# Reshaping a nanobody interface, step by step

The target was a large polyvalent protein associated domain-containing protein from Erwiniaceae.

Target sequence: MIQRSQGRQVVSHIRKDLKIEFPGVKFSVKKQSIDSISINWTNGPTEKEVRRIIVKYSSDFVEIKYIFTDRHYSDVMKRKAVEMIIRKFGRYLDGEEITLERFNKGELYHVGQVYFRHGQGVQGEIKATLENMKE

Starting nanobody, numbered sequentially along the chain: EVQLVESGGGLVQAGGSLRLSCAASGRTFSTLIMGWFRQAPGKERTFVARITVSGGSTYYADSVKGRFTISRDNAKNTVYLQMNSLKPEDTAIYYCAAKDYPPGFYPYSYWGQGTQVTVSS

All structures and binding outcomes here were computed, with no experimental measurements behind them.

## CDR3 at the target's strands and CDR2 at its Y109 loop

Step 1 made Y101->I in the binder's CDR3, and the mutant was predicted to bind less avidly than the starting design. Y101 had rested against target N40 and H72 and hydrogen-bonded to T42, all on strands. With isoleucine, the binder could not be placed reliably, perhaps because a short, branched side chain offered neither a flat ring nor a polar group. The starting design remained the template, the best design so far and the basis for the next substitution.

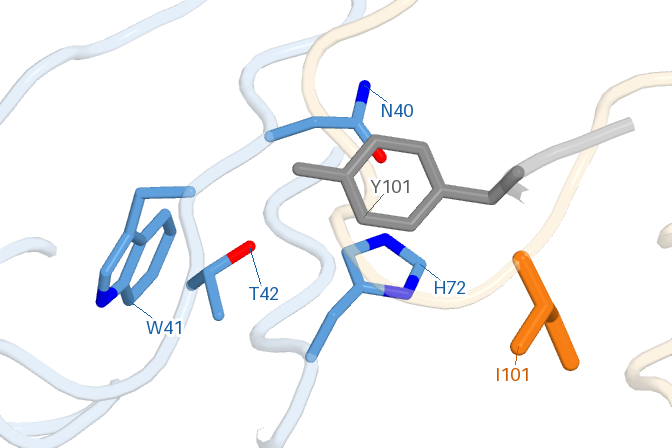
Y101->I overlaid on the earlier pose, with the old side chain in gray, the new one in orange, and target N40, W41, T42 and H72 in blue. These views use one predicted model apiece and draw its polar contacts as dashes; only those that persist from model to model count as bonds in the text.

Step 2 introduced S54->P in CDR2, and the predicted outcome was a much more stable complex. S54 had only grazed target Y109, in a loop, and K127, in a helix. Afterwards, the backbones of both P54 and its neighbour G55 hydrogen-bonded to target Y109. Proline restricts the backbone, so it may have held CDR2 in a shape suited to those bonds. This variant became the template.

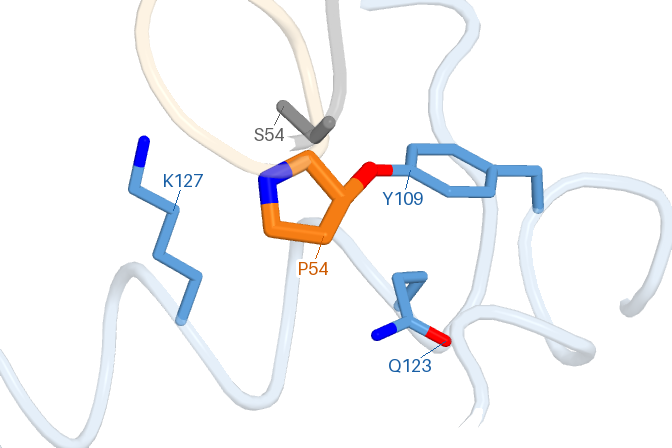
S54->P beside target Y109, Q123 and K127.

Step 3 assessed Y106->P in CDR3, and the verdict was a loss in predicted affinity. The tyrosine had leaned on target S28, whereas proline found no lasting contact. Either the lost packing or the new backbone constraint could have been responsible. The template kept Y106.

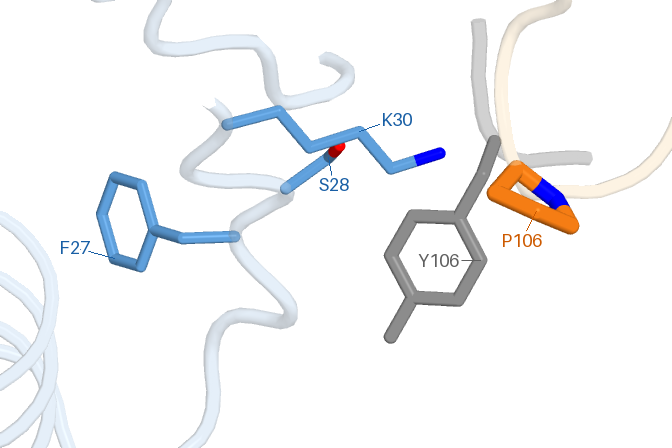
Y106->P near target F27, S28 and K30.

In step 4, the binder with Y101->H was a weaker predicted hit than the template. There, Y101 had touched target N40, W41, T42 and H72 and hydrogen-bonded to T42. Histidine stayed against N40 and H72 and formed a hydrogen bond to H72, but lost W41 and T42. The smaller ring apparently could not span the patch, and the substitution was dropped.

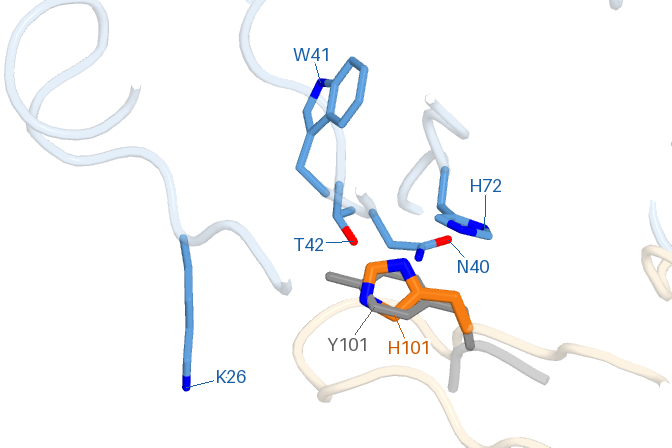
Y101->H among target N40, W41, T42 and H72.

Step 5 combined P54->F/G55->N/Y101->F/Y106->N, giving a mutant expected to bind less avidly than the template. In CDR2, F54 traded the backbone bond to target Y109 for packing against Y73, F103, K127 and L130. The backbone bond from binder position 55 moved from target Y109 to K127.

In CDR3, F101 retained target N40 and H72 but lost W41 and, lacking a hydroxyl, the bond to T42. Binder N106 left target S28 and merely brushed K26. The new packing seemed not to repay these losses, although no single substitution could be blamed. None was kept.

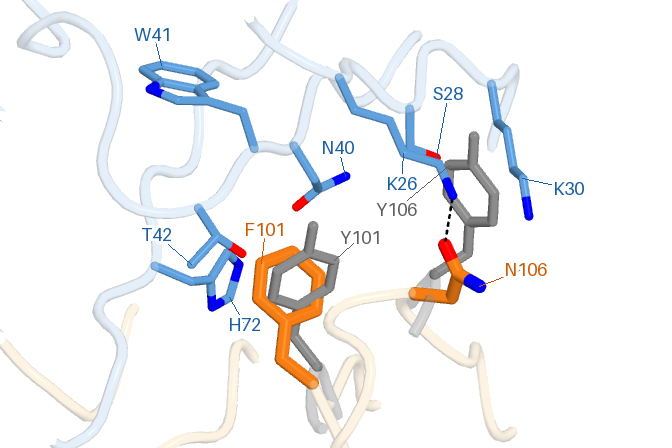
Y101->F/Y106->N with target K26, S28, N40, T42 and H72.

## Around target D70 and the neighbouring contacts

Step 6 placed I33->P in CDR1, which was predicted to destabilize the complex severely. I33 had lain against D70 on a target strand, and the variant had no dependable binding orientation. Proline changes the side chain's shape and removes a backbone hydrogen-bond donor, so it may have disturbed both the contact and the local fold. I33 stayed.

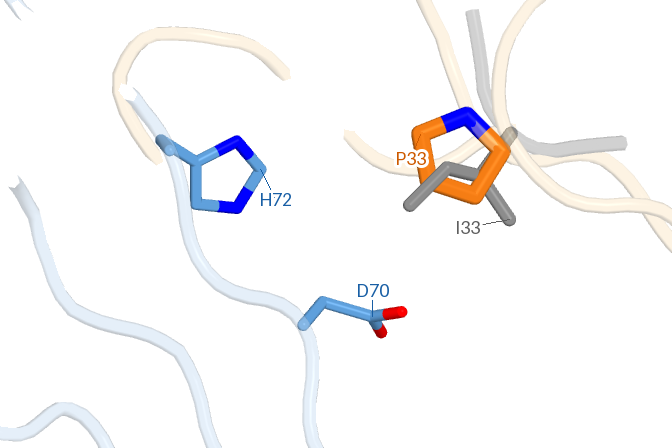
I33->P superimposed on the earlier pose beside target D70 and H72.

Step 7 evaluated I33->V/R50->Y/T52->V/Y101->F, and the computed verdict was a large loss. In the template, I33 touched target D70, R50 in CDR2 formed a salt bridge with D70 and lay against F68, and binder T52 just reached D70. The substitutions removed the charge for that bridge, along with the Y101 hydroxyl available to target T42. No reliable complex emerged to separate these effects, and the template stood.

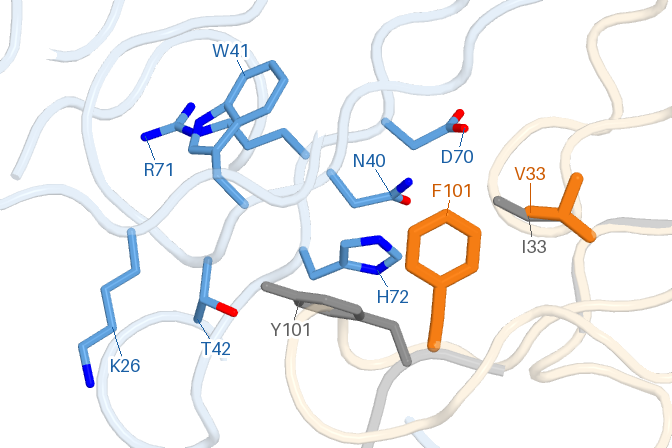
Y101->F/I33->V overlaid on the earlier pose with target N40, T42, D70 and H72.

In step 8, the binder carrying Y101->G was modelled as a weaker hit than the template. Of the tyrosine's broad footprint, only a glancing contact with target H72 survived, and binder P107 also lost its packing against target S28. Binder G104 gained a backbone hydrogen bond to target T42, which apparently could not replace a whole aromatic ring. Y101 was retained.

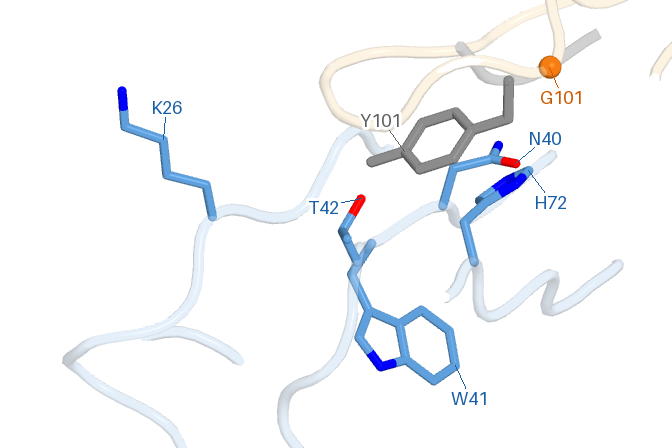
Y101->G next to target N40, W41, T42 and H72.

Step 9 produced the P54->V/K99->H/Y101->H/Y106->K mutant, which was expected to bind far less avidly than the template. The original residues had hydrogen-bonded to target Y109, S38 and T42 and pressed against S28. The variant's placement was too uncertain to show what survived. Y101->H had already been unfavourable alone, but the contributions of the others were unresolved, and the set was discarded.

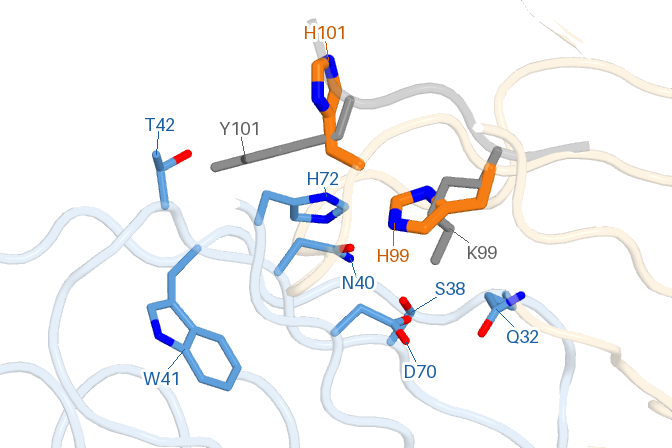
Y101->H/K99->H superimposed on the earlier pose with target S38, N40, T42, D70 and H72.

## The CDR2 turn and the CDR3 patch

Step 10 tested G55->N alone, and the modelled outcome was a greatly destabilized complex. G55 had bonded through its backbone to target Y109, while the variant settled into no convincing orientation. Glycine allows backbone angles that are costly for most residues, which may have mattered next to P54. N55 had reached the target alongside F54 in step 5, so any such penalty probably depended on its neighbours. The template kept G55.

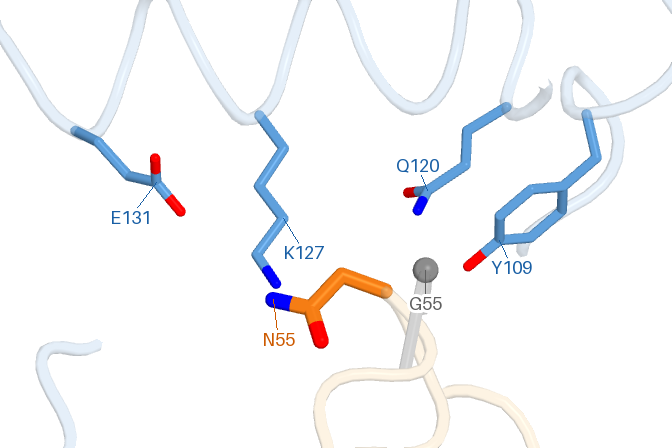
G55->N overlaid on the earlier pose near target Y109, Q120, K127 and E131.

Step 11 assessed P54->D/G56->R/Y101->W/Y106->G, and the verdict was a gain in predicted affinity. In place of proline's backbone bond, D54 made its own hydrogen bond to target Y109 and added a salt bridge to K127. Binder G56 had made no persistent contact, but R56 both lay against target Y109 and hydrogen-bonded to it, as arginine's flat, polar tip is suited to do. Binder G55 lost its bond to Y109.

In CDR3, W101 kept target N40, W41, H72 and a hydrogen bond to T42, and also reached S28. G106 gave up S28, a loss that the larger tryptophan ring may have covered. The gain belonged to the four substitutions together, and all entered the new template.

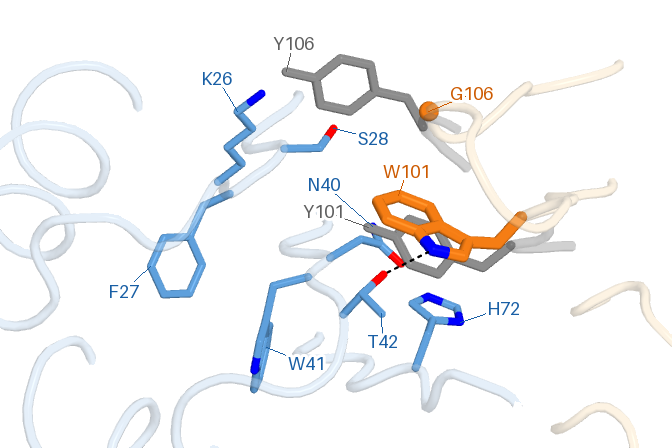
Y101->W/Y106->G with target S28, N40, W41, T42 and H72.

In step 12, the binder with R56->L/Y59->F/W101->Q/P107->D was a far weaker predicted hit than this template. L56 touched target Y109 and Q120 but lacked arginine's hydrogen bond, while F59 in CDR2 preserved the packing against target F68. Q101 replaced tryptophan's wide contact with a backbone bond to target H72, and D107 lost target S28. Elsewhere, D54 gained packing against target Y109 and I33 parted from target D70. The shrunken CDR3 footprint was a plausible cause, though not an isolated one. The template was unchanged.

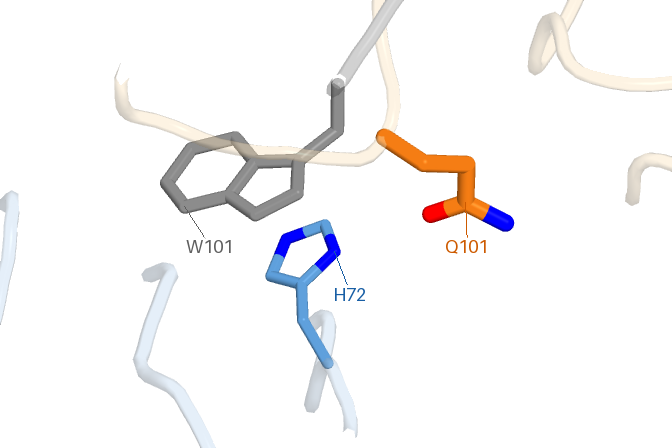
W101->Q beside target H72, with the old binder laid onto the new pose.

## CDR contacts with target D70, H72 and Y109

Step 13 made I33->Y, and the mutant was predicted to bind far less avidly than the template. Where isoleucine had fitted against target D70, tyrosine left the binder without a trustworthy placement. Together with the proline result, this suggested a site sensitive to shape, with little room for a bulky ring. I33 was kept.

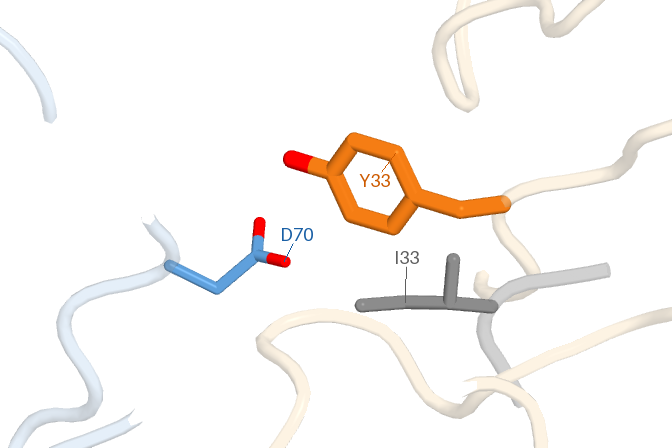
I33->Y next to target D70.

Step 14 introduced D54->S/W101->Y/P102->R/F105->L, with a strongly destabilized complex as the predicted outcome. S54 still touched target Y109, but without the hydrogen bond or the salt bridge to K127, and binder Y101 only skimmed target H72. CDR3 positions 102 and 105 had no stable contact before or after. The binder shifted, losing the packing of R56 against target Y109 and of P107 against target S28. Tyrosine had covered this patch well in earlier templates, so its fit probably depended on the surrounding loops. Nothing was carried forward.

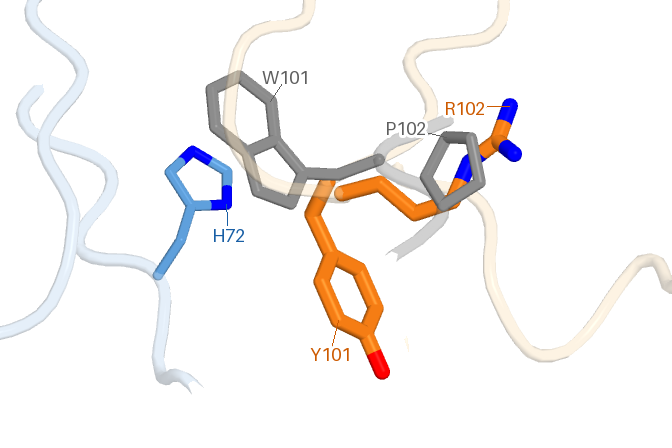
W101->Y/P102->R near target H72, with the old binder superimposed on the new pose.

Step 15 evaluated D54->S/R56->G/W101->D/F105->L, and the computed verdict was a heavy loss. The binder shifted here too. S54 scarcely reached target Y109 and G56 made no sustained contact, leaving neither the hydrogen bonds to Y109 nor the bridge to K127. D101 touched and hydrogen-bonded to target H72 but covered none of tryptophan's other partners, and L105 stayed disengaged. Weakening both loops at once probably explained the result, and the template stood.

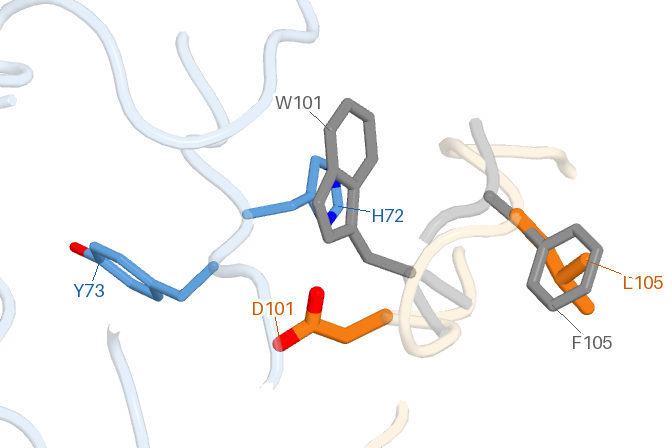
W101->D/F105->L near target H72 and Y73, with the old binder overlaid on the new pose.

In step 16, the binder bearing I33->R/D54->N/R56->W/Y59->K was modelled as a much weaker hit than the template. The substitutions removed the negative charge facing target K127 and replaced the side chains lying against target D70, Y109 and F68. An arginine near D70 might have seemed a natural charge match, but no credible pose emerged, so new contacts could not explain the outcome. The set was dropped.

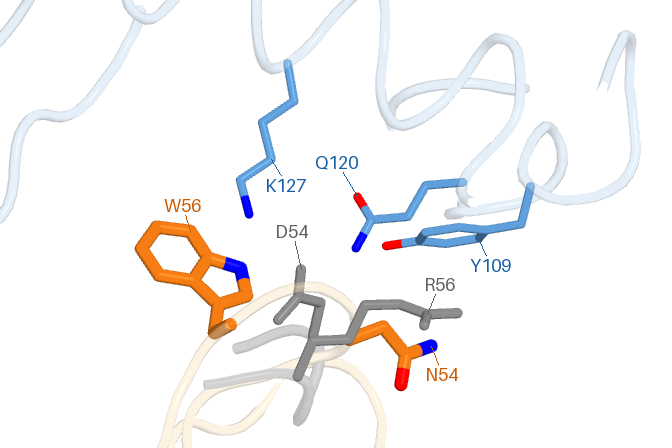
R56->W/D54->N beside target Y109, Q120 and K127.

Step 17 made R50->A in CDR2, and the mutant was expected to bind far less avidly than the template. R50 had rested on target F68 and formed a salt bridge with D70. Alanine had neither the reach nor the charge, and the binder could no longer be positioned with confidence. This single substitution pointed to R50 as an anchor without separating its two roles. The template kept it.

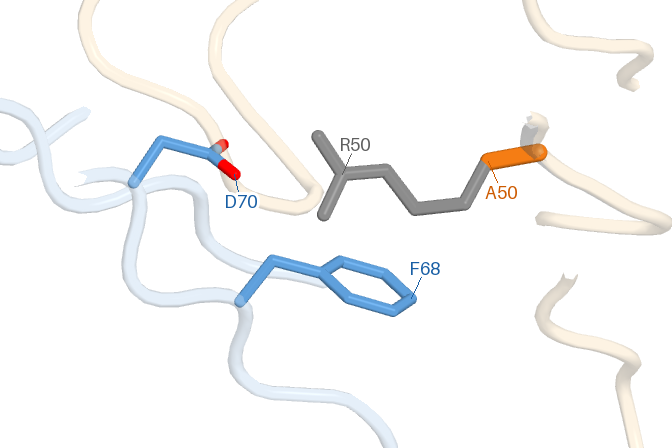
R50->A overlaid on the earlier pose with target F68 and D70.

## The whole interface

The best design was the template from step 11, which differed from the start by S54->D/G56->R/Y101->W/Y106->G. It was predicted to bind far better than the starting nanobody, with moderate confidence in the modelled interface.

Final sequence: EVQLVESGGGLVQAGGSLRLSCAASGRTFSTLIMGWFRQAPGKERTFVARITVDGRSTYYADSVKGRFTISRDNAKNTVYLQMNSLKPEDTAIYYCAAKDWPPGFGPYSYWGQGTQVTVSS

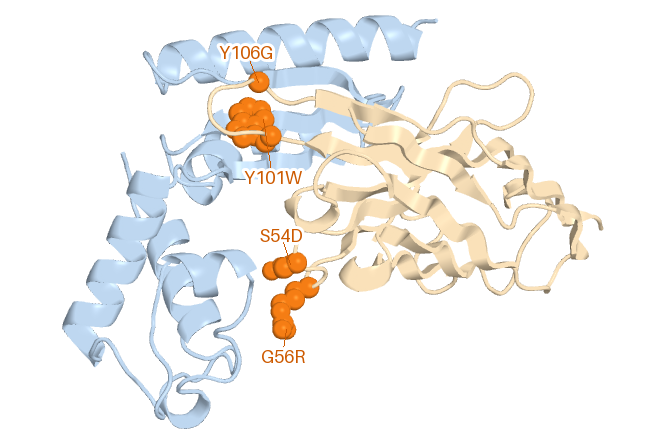
The final complex, with the target in pale blue, the binder in pale orange and the side chains that differ from the start as orange spheres.

The predictions favoured a binder that covered the target's strands and also reached its Y109 loop. Framework contacts were the same in the starting and final designs: binder F37 met target Q32 and S33, binder E44 to F47 ran along target I34 and D35, and binder F47, A61 and D62 met target Y66. These positions were never varied, so their preferences remained unknown.

Around target F68 and D70, the predictions favoured a compact, hydrophobic isoleucine at binder position 33 and a long, positive arginine at 50. Binder Y59 lay against F68, and binder K99 ended with a hydrogen bond to target S38 and a salt bridge to D70, although neither was tested alone. At binder position 101, they favoured a large aromatic able to hydrogen-bond to target T42, either tyrosine or, in the best combination, tryptophan, with binder P107 against target S28. In CDR2, they favoured hydrogen bonds to target Y109, made through the P54 and G55 backbone or by D54 and R56, with the acid also pairing with target K127.

The changes they disfavoured were proline or tyrosine at binder position 33, truncation of R50, asparagine at 55 beside P54, smaller side chains at 101 and proline at 106.